# Side-chain replacements in a minibinder for a DUF6883 protein

The target, a DUF6883 domain-containing protein from Verrucomicrobia subdivision 6: MSSHDWQIEKSKITDYLLNERHPQGKAKALWFQSHGFHRKKWRVLLNSIRALLENRESEVMTNSPFGCRIVIRGTIPTPQGNPVRIITVWQRDRQTLAPRLITAYPDRR

The starting binder, a 74-residue miniprotein: QEYYEYAEDMDEEKFEKFRKLLKKILAEKGYTVSDEQAEDLMFIISINYFFFLLKEKGIEKAAEYVKSVYKELQ

The target site spans strands (including T62, R69, V71, V89 and R100 to Y105), helical residues K12, Y16 and K28, and loops bearing Q24 and S64 to F66. All structures and binding outcomes here are computed, not measured. Each step is compared with the template, the best design so far. The first template is the starting binder, which has no reliably modelled position on the target.

## Step 1: Y49I

What does Y49I do to the strength of the complex?

Prediction: It weakens it. An aromatic ring in binder helix 3 becomes a branched aliphatic group. Neither version docks reliably, so contacts cannot explain the drop.

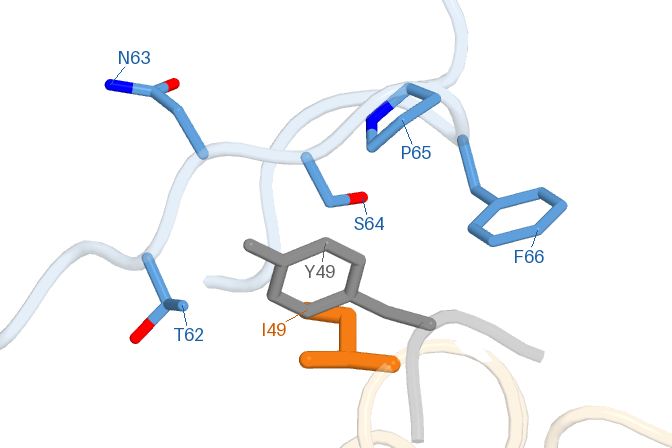
Y49I beside target T62 to F66, with the old side chain gray, the new one orange and target residues blue. Only one of the repeated predictions is pictured each time, with dashes for its possible hydrogen bonds; the text counts only contacts that most of the models share.

## Step 2: Y49L

How does Y49L rate as a change to binding?

Prediction: Neutral, most likely. Leucine generally suits helices better than isoleucine, which may explain the milder result, but the binder's placement remains uncertain. Y49 stays.

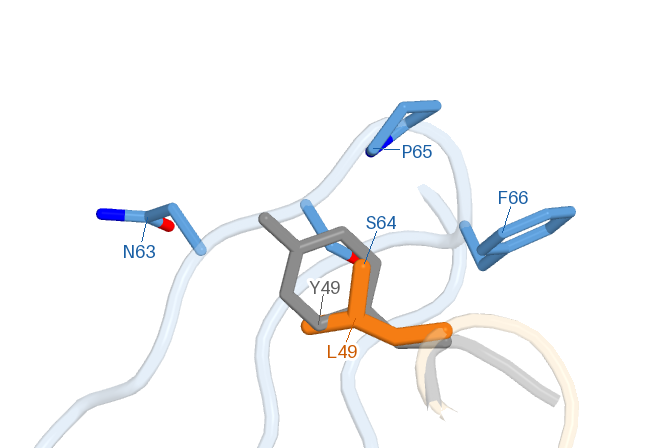
Y49L with target N63, S64, P65 and F66.

## Step 3: E72L

How does E72L compare with the template?

Prediction: It probably matches it. Trading an acid for a hydrophobic group in binder helix 4 leaves the docking unresolved, and E72 stays.

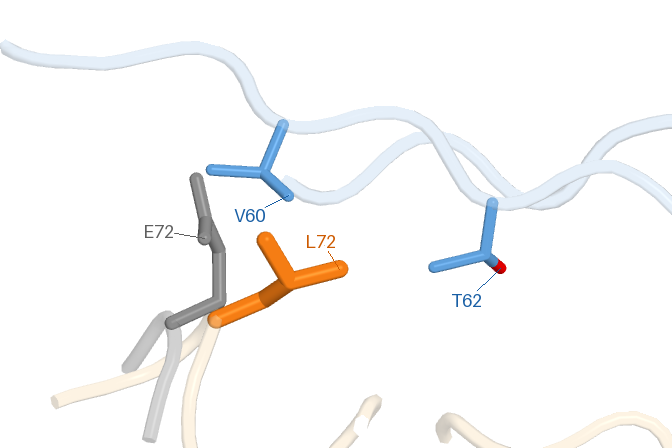
E72L with target V60 and T62.

## Step 4: F43H+I44V

Is F43H+I44V worth making?

Prediction: Probably, yes. A gain in binding is expected, and the pair enters the template. The binder now docks convincingly. In its helix 2, H43 hydrogen-bonds to target K28, makes a backbone hydrogen bond with R69 and rests against T103, while V44 meets target V71. Histidine offers polar atoms that phenylalanine lacks, and valine is smaller than isoleucine, but either or both could be responsible.

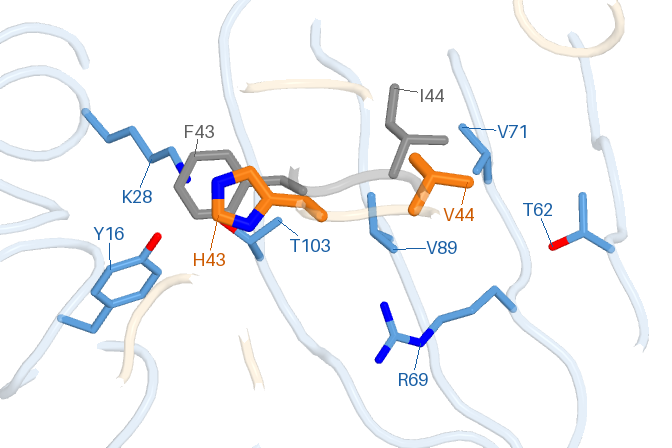
F43H+I44V with target Y16, K28, T62, R69, V71, V89 and T103.

## Step 5: Y6W+D11T

What happens to the strength of the complex with Y6W+D11T?

Prediction: It falls. In the template, binder loop residue Y6 hydrogen-bonds to target R100 and lies against I102, while D11 grazes Q24. The variant no longer docks reliably. Tryptophan's bulk and missing hydroxyl may be at fault, though D11T could also contribute.

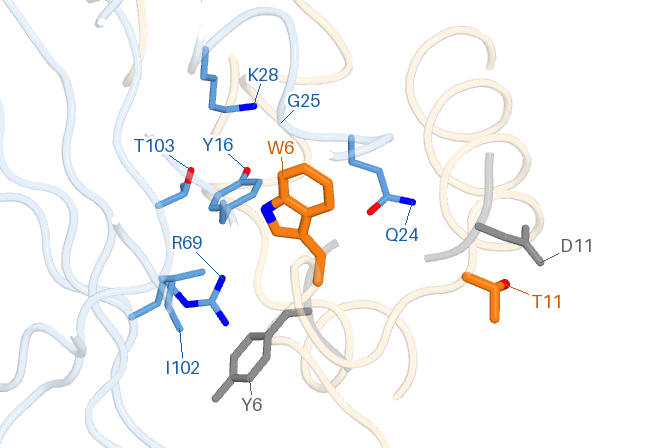
Y6W+D11T with target Y16, Q24, K28, R69 and I102.

## Step 6: E72K

How does E72K rate for binding?

Prediction: Beneficial, most likely, and it joins the template. Binder E72 only brushes target V60, M61 and T62, whereas K72 hydrogen-bonds to the M61 backbone. Lysine can donate to a backbone carbonyl, which glutamate and leucine side chains cannot, and this may account for the gain.

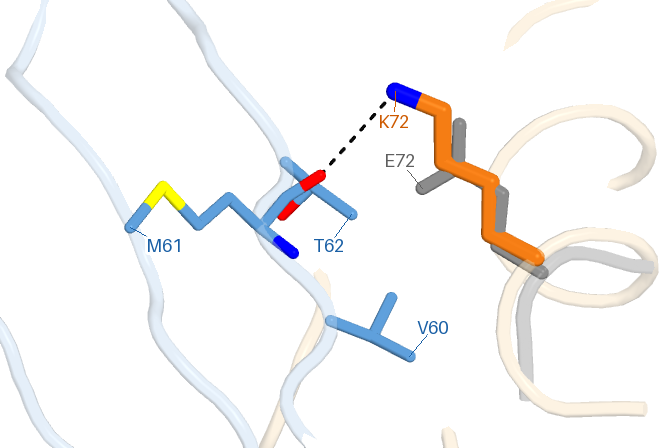
E72K with target V60, M61 and T62.

## Step 7: Y49I

How does Y49I compare with the current template?

Prediction: It probably underperforms it by a wide margin. Binder Y49 now lies against target S64, P65 and F66, and with isoleucine the defined docking disappears. A broad ring plausibly covers proline and phenylalanine better than a short, branched chain does.

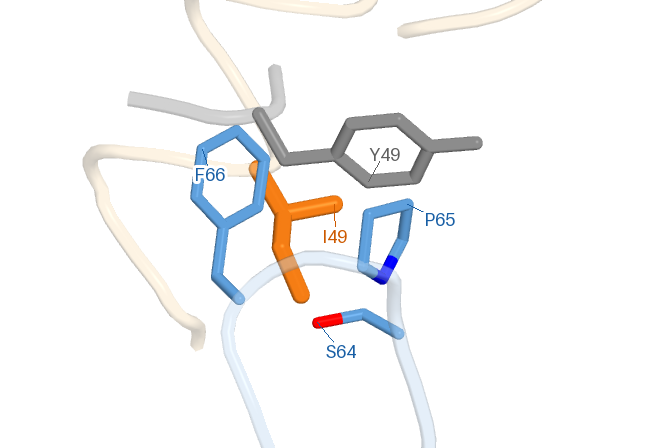
Y49I with target S64, P65 and F66.

## Step 8: I45E

Is I45E worth making?

Prediction: Probably not; binding is expected to fall sharply. Binder loop residue I45 makes only slight contact with target R69, yet glutamate leaves the binder without a dependable placement. That contact hardly explains the loss; perhaps isoleucine supports the binder's own fold.

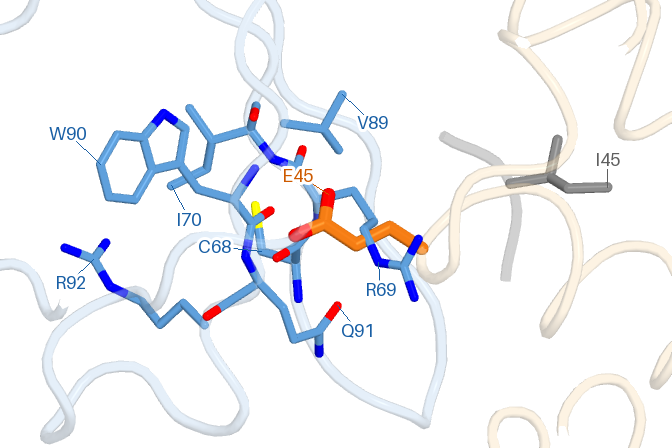
I45E, laid onto the earlier design's pose, with target R69, I70, V89 and Q91.

## Step 9: E8M

What does E8M do to the strength of the complex?

Prediction: It strengthens it, and the template takes M8. Binder loop residue E8 forms a salt bridge with target K12 and touches Y16 and Q24. Methionine gives up the bridge and the Q24 contact but nestles against K12 and Y16, while binder Y6 gains contact with target R69. Fitting against the tyrosine ring and lysine's hydrocarbon stem may matter more here than pairing charges.

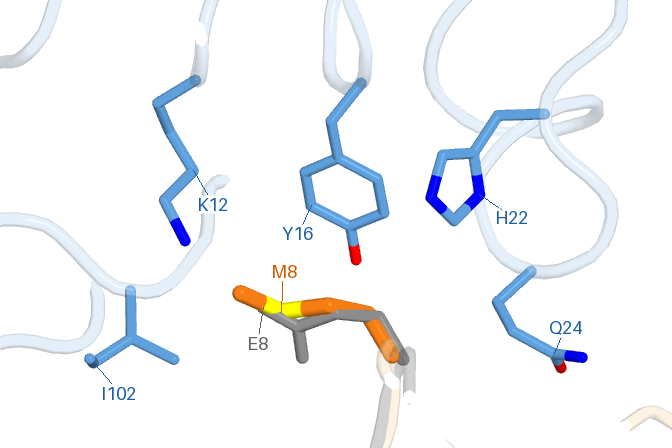
E8M with target K12, Y16, H22, Q24 and I102.

## Step 10: V44L

How does V44L rate for binding?

Prediction: Very harmful, most likely. Leucine extends this helix 2 position's reach from target V71 to T62 and R69, and binder D40 gains a hydrogen bond to Y105. However, the binder loses the E5 backbone hydrogen bond with R69, the H43 bond to K28 and the L73 contact with V71. The larger side chain seems to push its neighbours out of register, so V44 stays.

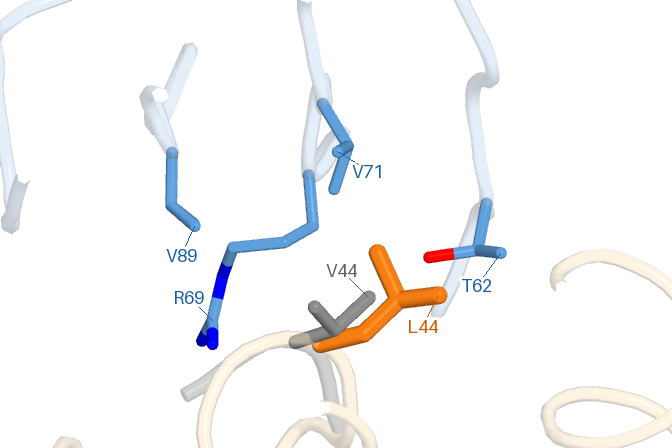
V44L with target T62, R69, V71 and V89.

## Step 11: V69Y

How does V69Y compare with the template?

Prediction: It probably falls far short. Binder V69, in helix 4, sits against target T62. With tyrosine there, no trustworthy docking emerges, suggesting too little room for a large ring.

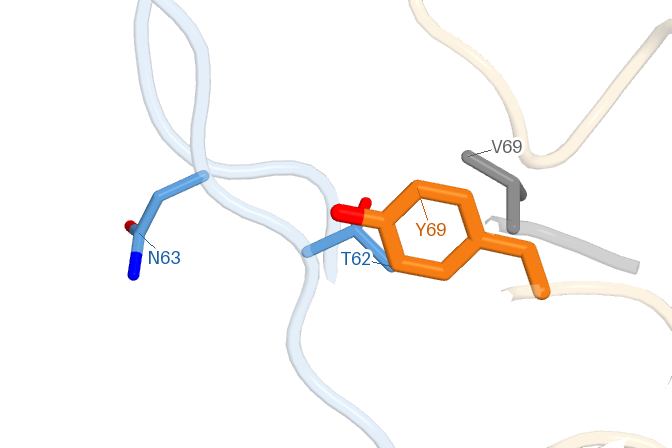
Binder V69Y with target T62 and N63.

## Step 12: H43N

Is H43N worth making?

Prediction: Probably not; weaker binding is expected. Binder N43 keeps the backbone hydrogen bond with target R69 and the T103 contact, and adds Y105, but loses the hydrogen bond to K28. Asparagine may be too short to reach that lysine, which supports a role for histidine itself.

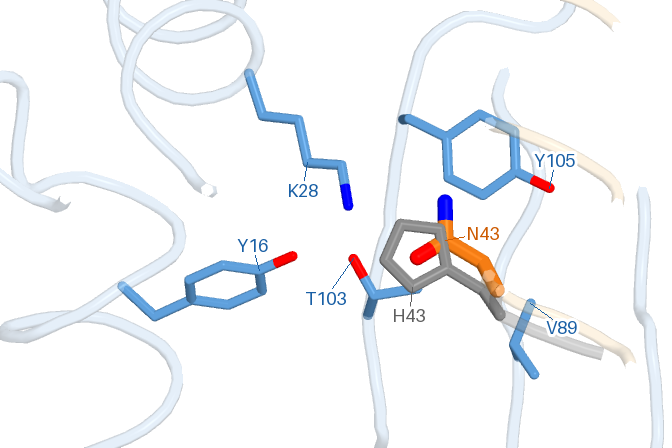
H43N with target Y16, K28, V89, T103 and Y105.

## Step 13: D40L

What does D40L do to the strength of the complex?

Prediction: It strengthens it, and L40 is carried forward. In binder helix 2, D40 lies against target Y105, whereas leucine settles on V71. Binder H43 gains contact with V89, and V44 with T62. Covering these strands with a nonpolar group apparently outweighs losing the backbone bond between binder E5 and target R69 and the contact between binder V69 and target T62.

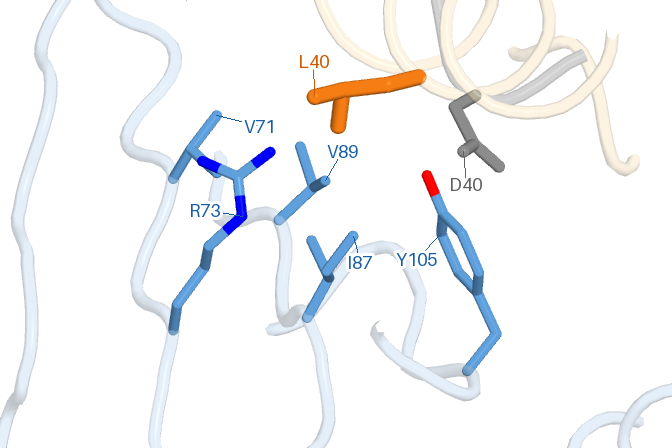
D40L with target V71, R73, I87, V89 and Y105.

## Step 14: M10S+D11K

How does M10S+D11K rate for binding?

Prediction: Strongly harmful, most likely. Binder M10 makes a backbone hydrogen bond with target Q24, but S10 holds no lasting contact. K11 meets Q24 more fully than D11 did, yet binder E5 loses its salt bridge with R69, and Y6 loses its hold on R69 and R100. The whole loop seems to shift, and the cause could be either replacement.

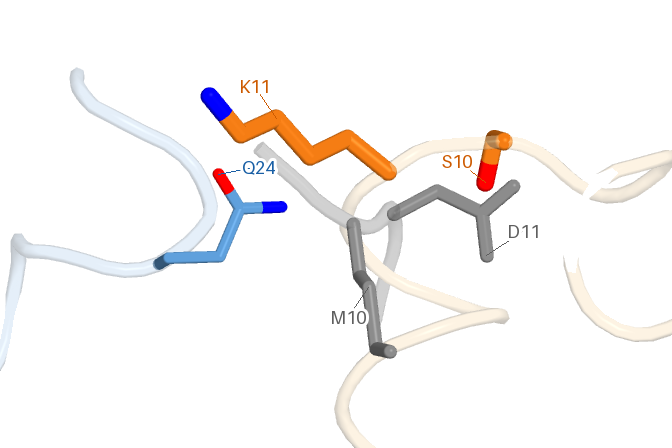
M10S+D11K with target Q24.

## Step 15: E39A+S46E

How does E39A+S46E compare with the template?

Prediction: It probably does much worse. Binder E39, in helix 2, forms a salt bridge with target K28 and leans on Y105; alanine loses the bridge and scarcely reaches the ring. In the following loop, E46 turns serine's faint contacts with target S64, F66 and R69 into closer ones, including a hydrogen bond to S64. Meanwhile, binder E5 loses its bridge to R69, M8 leaves K12 and V44 leaves V71. The missing K28 bridge is a plausible cause, but crowding by E46 is also possible.

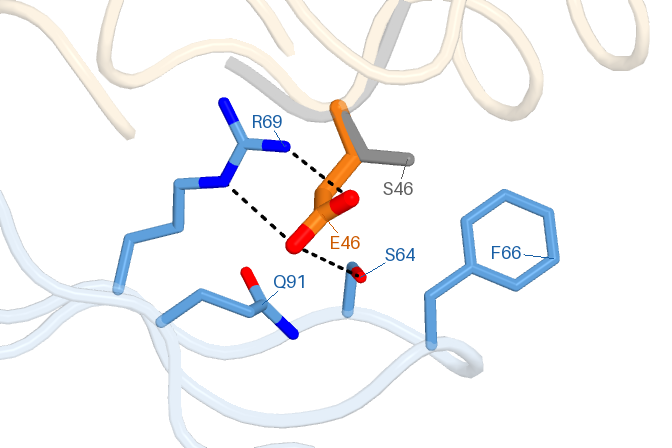
S46E with target S64, F66, R69 and Q91.

## Step 16: Y6N+M8H

Is Y6N+M8H worth making?

Prediction: Probably, yes. Tighter binding is expected, and both are kept. Binder N6 hydrogen-bonds to target R69, replacing tyrosine's bond to R100, and still touches I102. H8 retains methionine's contact with Y16, hydrogen-bonds to K12 and reaches Q24 and I102.

Binder E5 moves its salt bridge from R69 to R100 and regains its backbone bond with R69, though it nears the like-charged target D93. Binder V44 loses contact with V71, and I45 loses a backbone bond with R69. Compact polar groups appear to suit this loop, but their separate contributions are unknown.

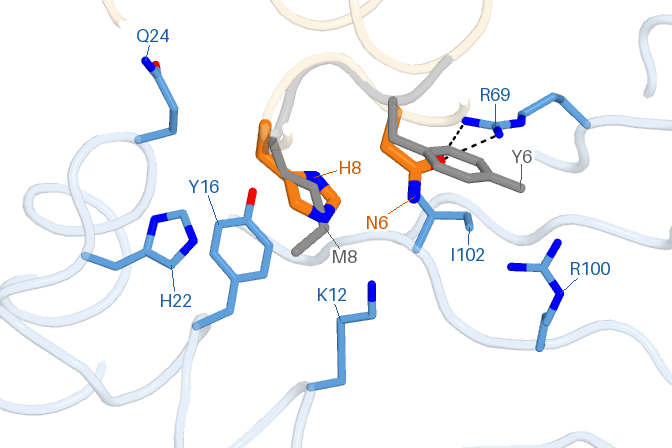
Y6N+M8H with target K12, Y16, H22, Q24, R69, R100 and I102.

## What the target wants

The best design overall carries Y6N+E8H+D40L+F43H+I44V+E72K. It is predicted to bind far better than the start, with a confidently modelled interface.

Its sequence: QEYYENAHDMDEEKFEKFRKLLKKILAEKGYTVSDEQAELLMHVISINYFFFLLKEKGIEKAAEYVKSVYKKLQ

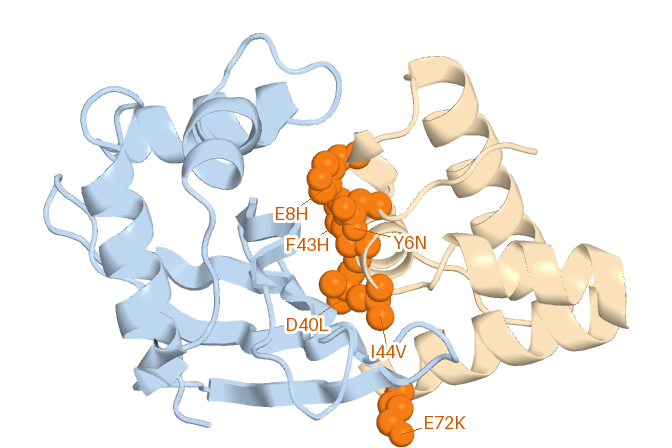
The final complex, with the target pale blue, the binder pale orange and side chains that differ from the start as orange spheres.

In binder helix 2, the predictions favor nonpolar L40 and compact V44 over target V71, T62 and V89. Beside them, H43 supplies a hydrogen-bonding ring and E39 a negative charge for target K28, with both touching Y105.

In the binder's early loop, they favor polar partners for the target's basic residues: E5 for R100, N6 for R69 and H8 for K12, with H8 also covering Y16. Binder M10 and F15 hold target Q24. Farther along, aromatic Y49 suits target S64 to F66, with N48 alongside. Lysine is preferred at binder position 72, although in the final model it rests against T62 without the M61 bond.

The predictions disfavor extra bulk at binder positions 44 and 69, glutamate at 45, isoleucine at 49 and asparagine at 43. They also disfavor Y6W+D11T, M10S+D11K and E39A+S46E as pairs. Added local contact tends to be a poor trade when it displaces the binder's established links to target K28 and R69.